Designing an antibody against a YbjN domain-containing protein

How can an antibody cover a surface where greasy side chains lie right beside charged ones? That is the problem at this site on a YbjN domain-containing protein from Thermaceae. Its helices and loops mix leucine, methionine and aromatic rings, which favor burial, with arginines and acids, which are costly to take out of water unless they receive a polar partner.

The target sequence is: MYTDASPLTADELRVVLDQLHYQVERLEEDRFSIVYTTGLKASLVTYGEPSKLRSLQLRAGFTGFNRIELRHINTWNRRYRFSKAYLDGDNDPVLEFDLWLEGASPELIMTFVREFEDSCNLFFSYIRMIDAELVE

The starting antibody Fv, with its heavy-chain and light-chain variable domains, is: VH: EVQLVESGGGLVQPGGSLKLSCAASGFTFRYYLMNWVRQAPGKGLEWVARIQKPAGIDDTYYADSVKDRFTISRDDSKNTAYLQMNNLKTEDTAVYYCARLNLLSNLALDYWGQGTLVTVSS VL: QTVVTQEPSLTVSPGGTVTLTCGSSTGAVTTGNYANWVQQKPGQAPRGLIGSTSSRLSGTPARFSGSLLGGKAALTLSGVQPEDEAEYYCLLFDLPHGVFGGGTKLTVL

Here is the predicted structure of the unmutated complex.
Amino acid sequence: MYTDASPLTADELRVVLDQLHYQVERLEEDRFSIVYTTGLKASLVTYGEPSKLRSLQLRAGFTGFNRIELRHINTWNRRYRFSKAYLDGDNDPVLEFDLWLEGASPELIMTFVREFEDSCNLFFSYIRMIDAELVE
Amino acid sequence: EVQLVESGGGLVQPGGSLKLSCAASGFTFRYYLMNWVRQAPGKGLEWVARIQKPAGIDDTYYADSVKDRFTISRDDSKNTAYLQMNNLKTEDTAVYYCARLNLLSNLALDYWGQGTLVTVSS
Amino acid sequence: QTVVTQEPSLTVSPGGTVTLTCGSSTGAVTTGNYANWVQQKPGQAPRGLIGSTSSRLSGTPARFSGSLLGGKAALTLSGVQPEDEAEYYCLLFDLPHGVFGGGTKLTVL
């Protein structure tokens, strides 16, 4: 016998996030700050009603990079699954992950958050390599 | 604890071949660029090769002195970097170090192996 | 073909201050060269001290500082200890290669 997963609430999301042992702070009703092991800060935004969340977005911005162009962003997006990379209005690189919550388990949410740290580390190494002119 | 361990050095005749390995542990290998640096007896450090992996597949760079003779590679599933050395010359005699380049922090060769000796002699 | 130039040798008394320099044949050294300083003691593997011009690596004593000085990378040792007697290599990144200097032998007398 199987039951459908209950809708995830924002309070329940916080309990799931606490299991990851990152530094987590709830900044607004729909927004959390996560500090990863490297010191990278990510924003987690919730979508839907606080009693019935529909999706999550993780986002990290990377400042201080002056040589990152759209072609580098395009190369990243072609080579790496799951993430969306772009340049924001200040030409700062941004990396995002999205997750639909219908049918999601706590383990899937934890995987989503951990995998974003991995993608951020790879992305940071990639843009740092470009900005430092270590590529031709 | 970060560790890099080189192996595969030895005595080889001119024109011969040798493959070095650098086994890494204590960090997430795929985040880092790997380098080979050599030191001839009584001489200074010479950068030999770098392999890039975070987003560039098979992007490799070589010192002019070894270009077309040496091939750097990596296997991220084994946390290991390699240096295939072909058509070896007596001037390739050196201790070969692997070192990681830390793009996540300070763009430094922050950890080095103990080195493996390659002797090219008749 | 970039050449990186360092003083071949320097001598300093214990407790003294010494500055090692690192110049490039292609022009002034900038933060964009991400200068590294590497220490090597006799019979030992090299050890990274400084990256990105001035950033101390984990385990680097505070008496070591990196900077830019007069168009060169500089490593300053303040309050030199006898164990600082070693060879010091500068590494500059110059697209797409890294280039080591010839090394400075520091004698503590």
């Amino acid at each position: 016998m199987y039951t459908d997963a209950s809708p995830l609430t924002a309070d329940e999301l916080r309990v799931v996030l606490d299991q990851l042992h990152y530094q987590v702070e709830r900044l607004e009703e729909d927004r959390f700050s996560i500090v990863y092991t490297t010191g990278l800060k990510a924003s987690l935004v919730t979508y839907g009603e606080p009693s019935k969340l529909r999706s999550l977005q993780l986002r990290a911005g990377f400042t201080g990079f002056n040589r990152i162009e759209l072609r580098h962003i395009n190369t990243w997006n072609r080579r790496y699954r799951f993430s969306k990379a772009y340049l924001d209005g200040d030409n700062d690189p941004v990396l995002e992950f999205d997750l639909w919550l219908e049918g999601a388990s706590p383990e899937l949410i934890m995987t989503f958050v951990r995998e974003f740290e991995d993608s951020c580390n790879l992305f940071f190494s990639y843009i740092r390599m470009i900005d430092a002119e270590l590529v031709e | 604890e970060v560790q890099l361990v080189e192996s595969g050095g030895g005595l080889v005749q001119p024109g011969g071949s040798l493959k070095l390995s650098c086994a890494a542990s204590g960090f997430t290998f795929r985040y880092y660029l790997m380098n080979w640096v050599r030191q001839a007896p009584g001489k200074g450090l010479e950068w030999v090769a770098r392999i890039q992996k975070p987003a560039g597949i098979d992007d490799t760079y070589y010192a002019d002195s070894v270009k077309d003779r040496f091939t750097i590679s990596r296997d991220d599933s084994k946390n290991t970097a390699y240096l295939q050395m072909n058509n070896l010359k007596t001037e390739d005699t050196a201790v070969y170090y692997c070192a990681r380049l830390n793009l996540l922090s300070n763009l430094a060769l922050d950890y080095w192996g103990q080195g493996t000796l390659v002797t090219v002699s008749s | 073909q970039t050449v990186v130039t360092q003083e071949p040798s320097l001598t300093v008394s214990p407790g003294g201050t010494v500055t090692l320099t690192c110049g490039s044949s292609t022009g002034a050294v900038t933060t964009g060269n991400y200068a590294n300083w590497v220490q090597q003691k006799p019979g030992q593997a090299p050890r990274g001290l400084i990256g990105s011009t001035s950033s101390r690596l984990s385990g680097t004593p505070a008496r070591f500082s990196g900077s830019l000085l007069g168009g060169k990378a500089a490593l300053t040792l303040s309050g030199v200890q006898p164990e600082d007697e070693a060879e010091y290599y500068c590494l500059l990144f110059d697209l797409p290669h890294g280039v080591f200097g010839g090394g400075t032998k520091l004698t503590v007398l």

Residues are numbered sequentially along each chain, not by an antibody convention. All structures and effects here come from computation, with outcomes judged by interface scores rather than experiments. Each mutant is made from the best design so far and compared with it.

What does light-chain Y34F do in CDR-L1? It is predicted to weaken binding greatly and is dropped. Tyr34 rests against the target's Ala132, and phenylalanine removes only its hydroxyl, yet the mutant cannot be placed reliably on the target. The hydroxyl has no identified partner there, so the contacts do not explain the loss.

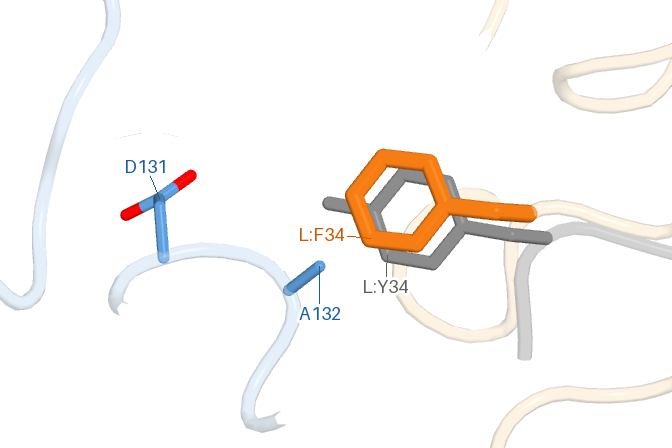
Light-chain Y34F, with the old side chain in gray, the new one in orange and target residues Asp131 and Ala132 in blue. These views use one predicted model apiece and draw its polar contacts as dashes; a bond that most other predictions lack is treated as absent in the text.

How does heavy-chain Y31F fare in CDR-H1? Predicted affinity is far lower, so tyrosine stays. Tyr31 lies against the target's Asp118, Asn121 and Leu122, hydrogen bonds to Asp118, and makes a backbone hydrogen bond to Ser125. Phenylalanine has no hydroxyl to offer Asp118, which may contribute, but the mutant's modelled complex is too uncertain to show this.

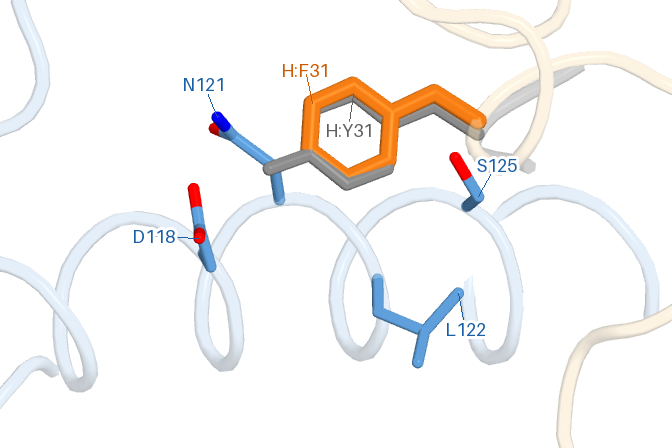
Heavy-chain Y31F with target residues Asp118, Asn121, Leu122 and Ser125.

What follows from heavy-chain Q52K in CDR-H2? The mutation is predicted to destabilize the complex severely and is discarded. Gln52 sits against the target's Met129, whereas the lysine mutant has no dependable bound structure. A plausible reason is that a neutral amide is easier to bury beside methionine than a positive charge.

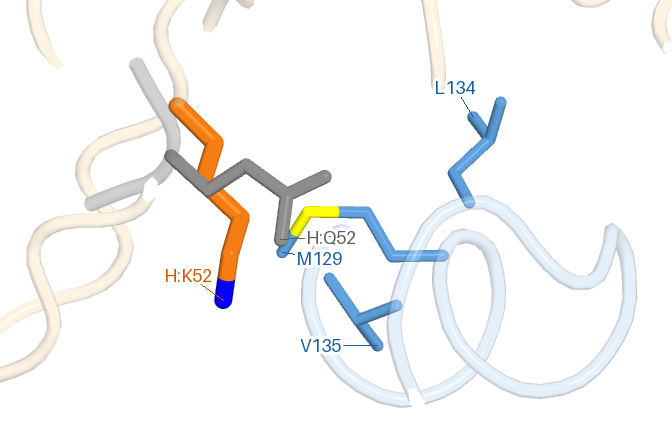
Heavy-chain Q52K with target residues Met129, Leu134 and Val135.

What happens with light-chain P96V in CDR-L3? It is predicted to strengthen binding and is carried forward. Pro96 contacts the target's Glu136, while valine settles against Leu134 and Val135. The branched hydrocarbon probably finds better partners in these nonpolar residues, and removing the proline ring may also let the antibody loop adjust.

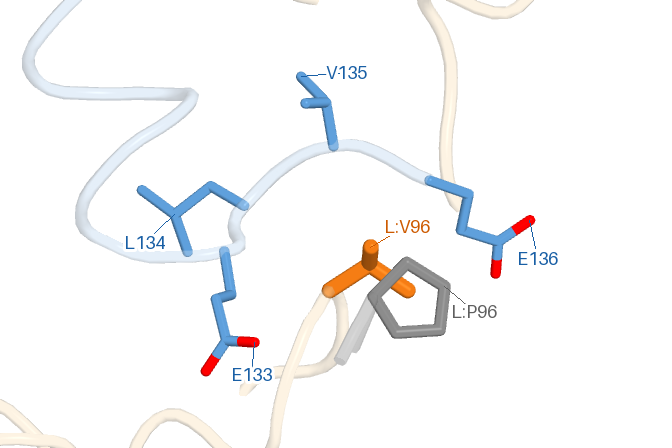
Light-chain P96V with target residues Glu133, Leu134, Val135 and Glu136.

And light-chain L95K, next door? Predicted affinity is higher, making this the best design so far. Leu95 leans on the target's Glu133 but cannot complement its negative charge. Lysine forms a salt bridge with it, which is the likely source of the gain.

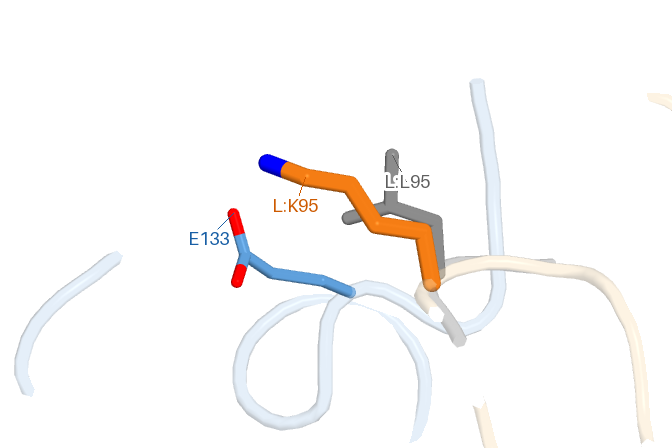
Light-chain L95K with target residue Glu133.

What is the effect of heavy-chain L101F in CDR-H3? Predicted binding is about the same, and leucine is retained. Leu101 only grazes the target's Leu134, and the larger ring makes fuller contact. However, heavy-chain Leu104 loses its packing against the target's Asn121, so the two changes may cancel.

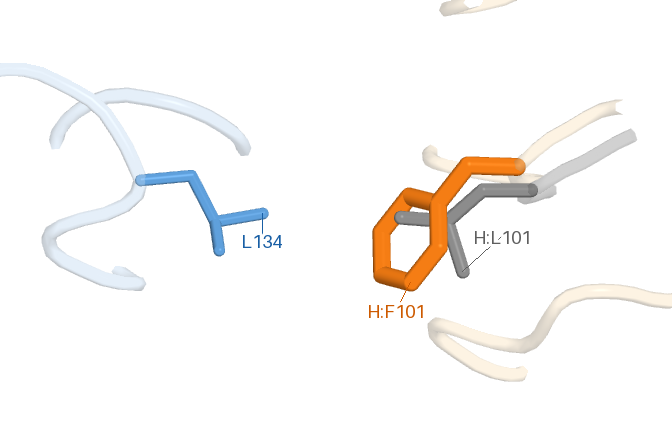
Heavy-chain L101F with target residue Leu134.

How does heavy-chain Y31F behave with light-chain Lys95 and Val96 in place? It is expected to hurt and is set aside. This time the complex can be modelled: the ring still meets the target's Asp118, Asn121 and Leu122, and the backbone hydrogen bond to Ser125 survives. The hydrogen bond to Asp118 is gone, suggesting that the hydroxyl adds something the ring alone cannot supply.

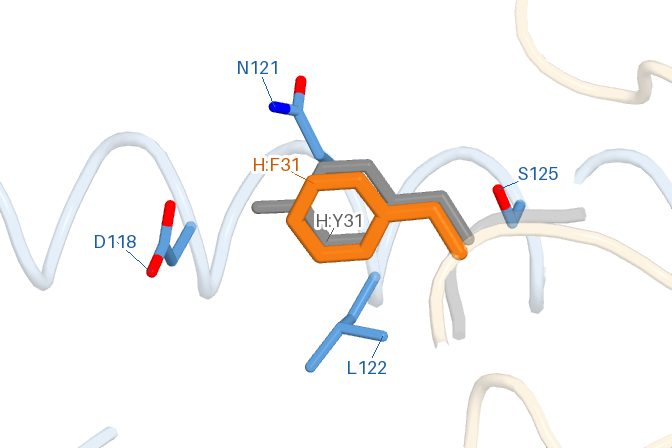
Heavy-chain Y31F beside the target's Asp118, Asn121, Leu122 and Ser125.

What comes of heavy-chain I57E in CDR-H2? It is expected neither to help nor to hurt, so isoleucine stays. Ile57 packs against the target's Tyr126, while glutamate merely brushes Arg79 without forming a salt bridge. Heavy-chain Ala55 meanwhile gains a backbone hydrogen bond to the target's Arg79 and loses its packing against Tyr80, an apparently even trade.

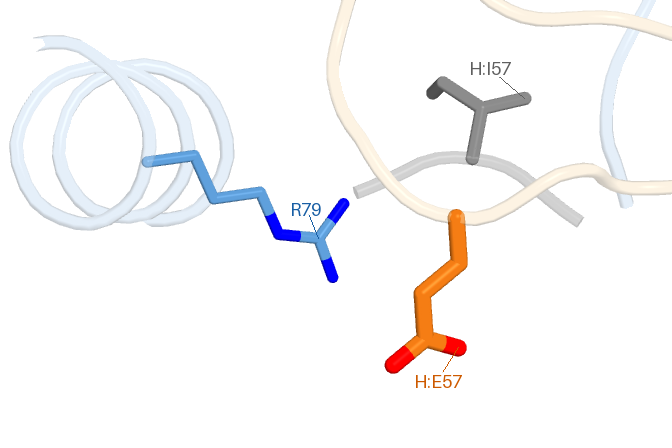
Heavy-chain I57E with target residue Arg79, the old binder overlaid on the new pose.

Where does heavy-chain L104N in CDR-H3 leave the design? The mutant is inferior by the score and is not kept. Leu104 nestles against the target's Asn121 and Phe124. Asparagine gives up that packing and makes a backbone hydrogen bond to the target's Arg128, while heavy-chain Ser105 loses its own to the same residue. The hydrogen bond has in effect just moved, probably leaving nothing to repay the lost hydrophobic contact.

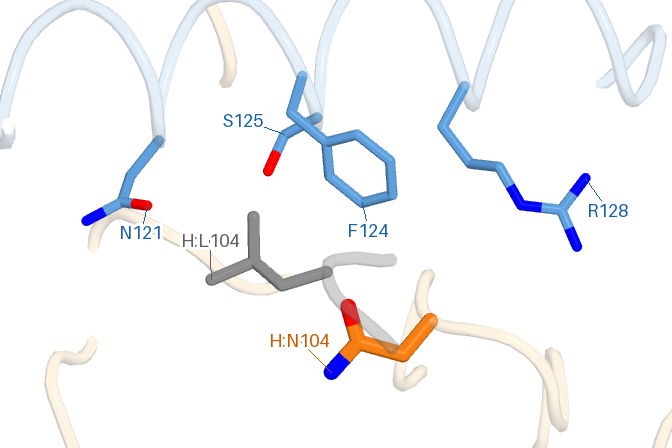
Heavy-chain L104N with target residues Asn121, Phe124, Ser125 and Arg128.

What about heavy-chain L103F in the same loop? It is predicted to weaken binding sharply, and leucine remains. Leu103 fits against the target's Ser125, Arg128 and Met129, with a backbone hydrogen bond to Arg128. No trustworthy arrangement emerges for the mutant, perhaps because a broad, rigid ring cannot fit where leucine meets the helix.

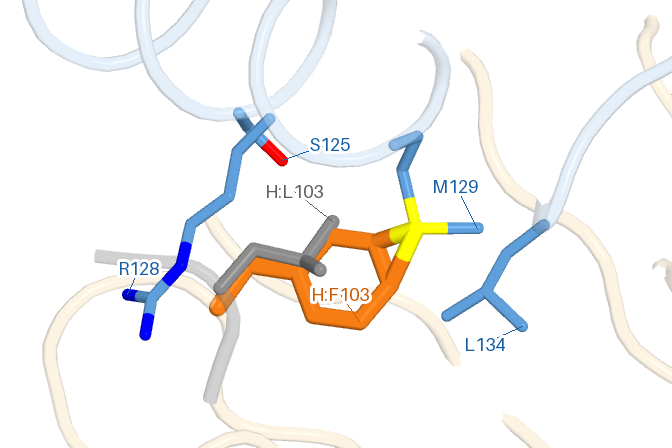
Heavy-chain L103F with target residues Ser125, Arg128, Met129 and Leu134.

How does light-chain K95R compare? It is level by the score, so lysine is kept. Both side chains form a salt bridge with the target's Glu133, suggesting that the positive charge matters more than the group carrying it. Heavy-chain Ala55 loses its packing against the target's Tyr80 with no evident net cost.

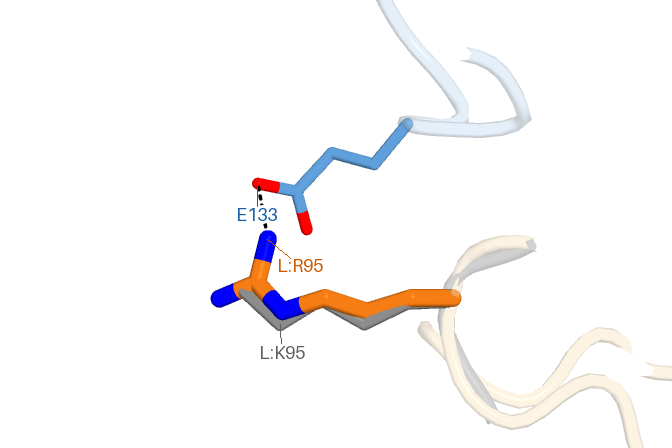
Light-chain K95R with target residue Glu133.

What does light-chain Y34F do alongside Lys95 and Val96 in that chain? Predicted affinity is essentially unchanged, and tyrosine stays. Either ring rests on the target's Ala132, so the hydroxyl appears dispensable here. The large loss in the starting design may reflect a more fragile interface rather than a specific need for tyrosine.

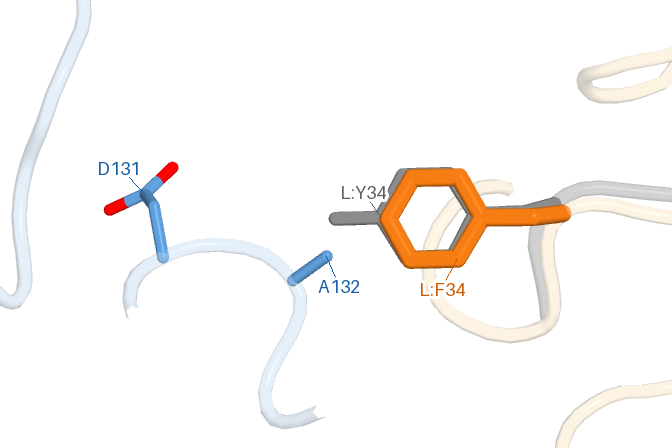
Light-chain Y34F beside the target's Asp131 and Ala132.

What results from heavy-chain L101N? It is predicted to destabilize the complex greatly and is dropped. Leu101 has only a glancing contact with the target's Leu134, yet the mutant yields no reliable model of the complex. Since phenylalanine is tolerated, this position may need a hydrophobic side chain to support CDR-H3, although the target contacts alone cannot establish that.

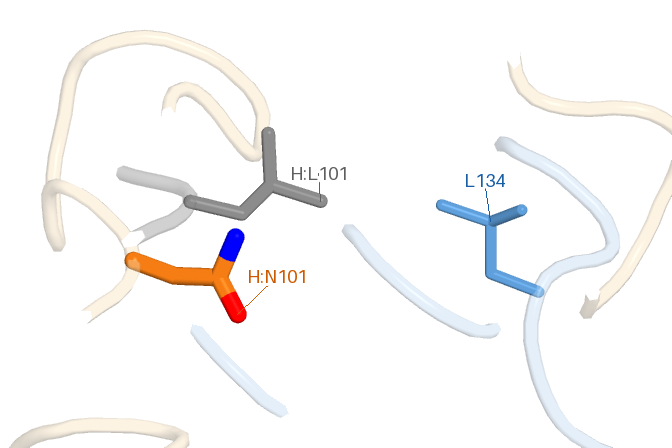
Heavy-chain L101N with target residue Leu134.

How does the design respond to light-chain G98L in CDR-L3? The mutation is expected to help and joins the best design so far. Gly98 has no consistent contact with the target, and leucine just reaches its Leu134. So faint a touch hardly explains the gain; the added side chain might also fill space within the antibody or steady the loop.

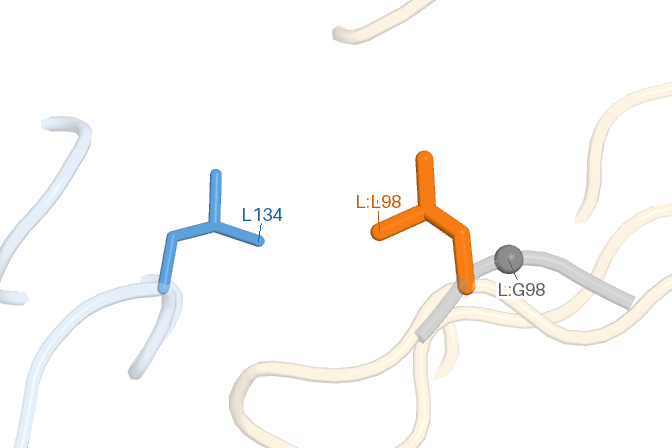
Light-chain G98L with target residue Leu134.

What changes with heavy-chain K53N in CDR-H2? It is predicted to stabilize the complex and is carried forward. Lys53 scarcely meets the target's Tyr80, whereas the shorter, neutral asparagine hydrogen bonds to Ser125. Heavy-chain Tyr31 loses its backbone hydrogen bond to that serine, and heavy-chain Arg30 no longer packs against the target's Leu122. The new bond, perhaps together with removal of a poorly used charge, seems to outweigh these losses.

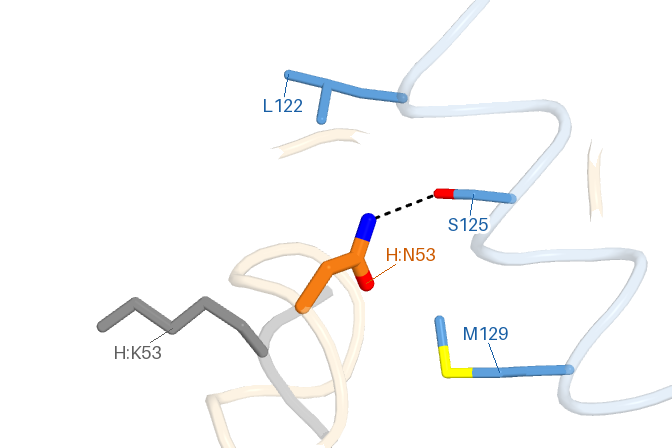
Heavy-chain K53N with target residues Leu122, Ser125 and Met129.

And what of light-chain F93Y in CDR-L3? Predicted binding holds steady, so phenylalanine is retained. Both rings lie against the target's Leu134, and the added hydroxyl gains no hydrogen bond to the target. The shared aromatic ring seems to do the work.

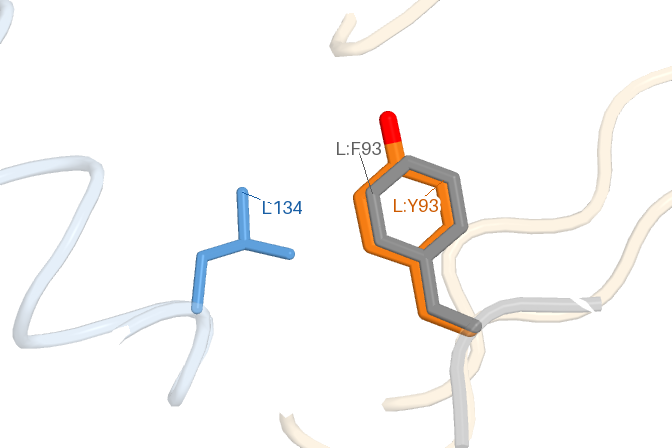
Light-chain F93Y with target residue Leu134.

The best design overall combines heavy-chain K53N with light-chain L95K, P96V and G98L. It is far superior to the start by the score, and its interface is modelled with confidence.

Its sequence is: VH: EVQLVESGGGLVQPGGSLKLSCAASGFTFRYYLMNWVRQAPGKGLEWVARIQNPAGIDDTYYADSVKDRFTISRDDSKNTAYLQMNNLKTEDTAVYYCARLNLLSNLALDYWGQGTLVTVSS VL: QTVVTQEPSLTVSPGGTVTLTCGSSTGAVTTGNYANWVQQKPGQAPRGLIGSTSSRLSGTPARFSGSLLGGKAALTLSGVQPEDEAEYYCLLFDKVHLVFGGGTKLTVL

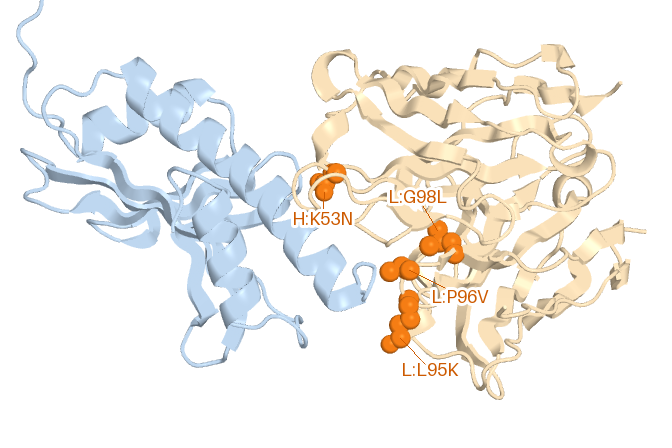
The whole final complex, with the target in pale blue, the binder in pale orange and the side chains that differ from the start as orange spheres.

Along the target's helix from Asp118 to Ala132, the predictions favor hydrophobic packing bordered by well-placed polar groups. Leucines suit heavy-chain positions 103 and 104, tyrosine at heavy-chain 31 supplies both a ring and a hydrogen bond to Asp118, and asparagine at heavy-chain 53 pairs with the target's Ser125. Heavy-chain Arg30 also forms a salt bridge with Asp118, though no mutant tests its value.

At the target's loop from Glu133 to Glu136, the predictions favor lysine or arginine at light-chain 95 opposite Glu133, and nonpolar company for Leu134: an aromatic ring at light-chain 93, valine at light-chain 96, leucine at light-chain 98, and leucine or phenylalanine at heavy-chain 101. In the heavy chain, they argue against removing the hydroxyl at 31, placing lysine at 52, putting phenylalanine at 103, or replacing the leucine at 101 or 104 with asparagine.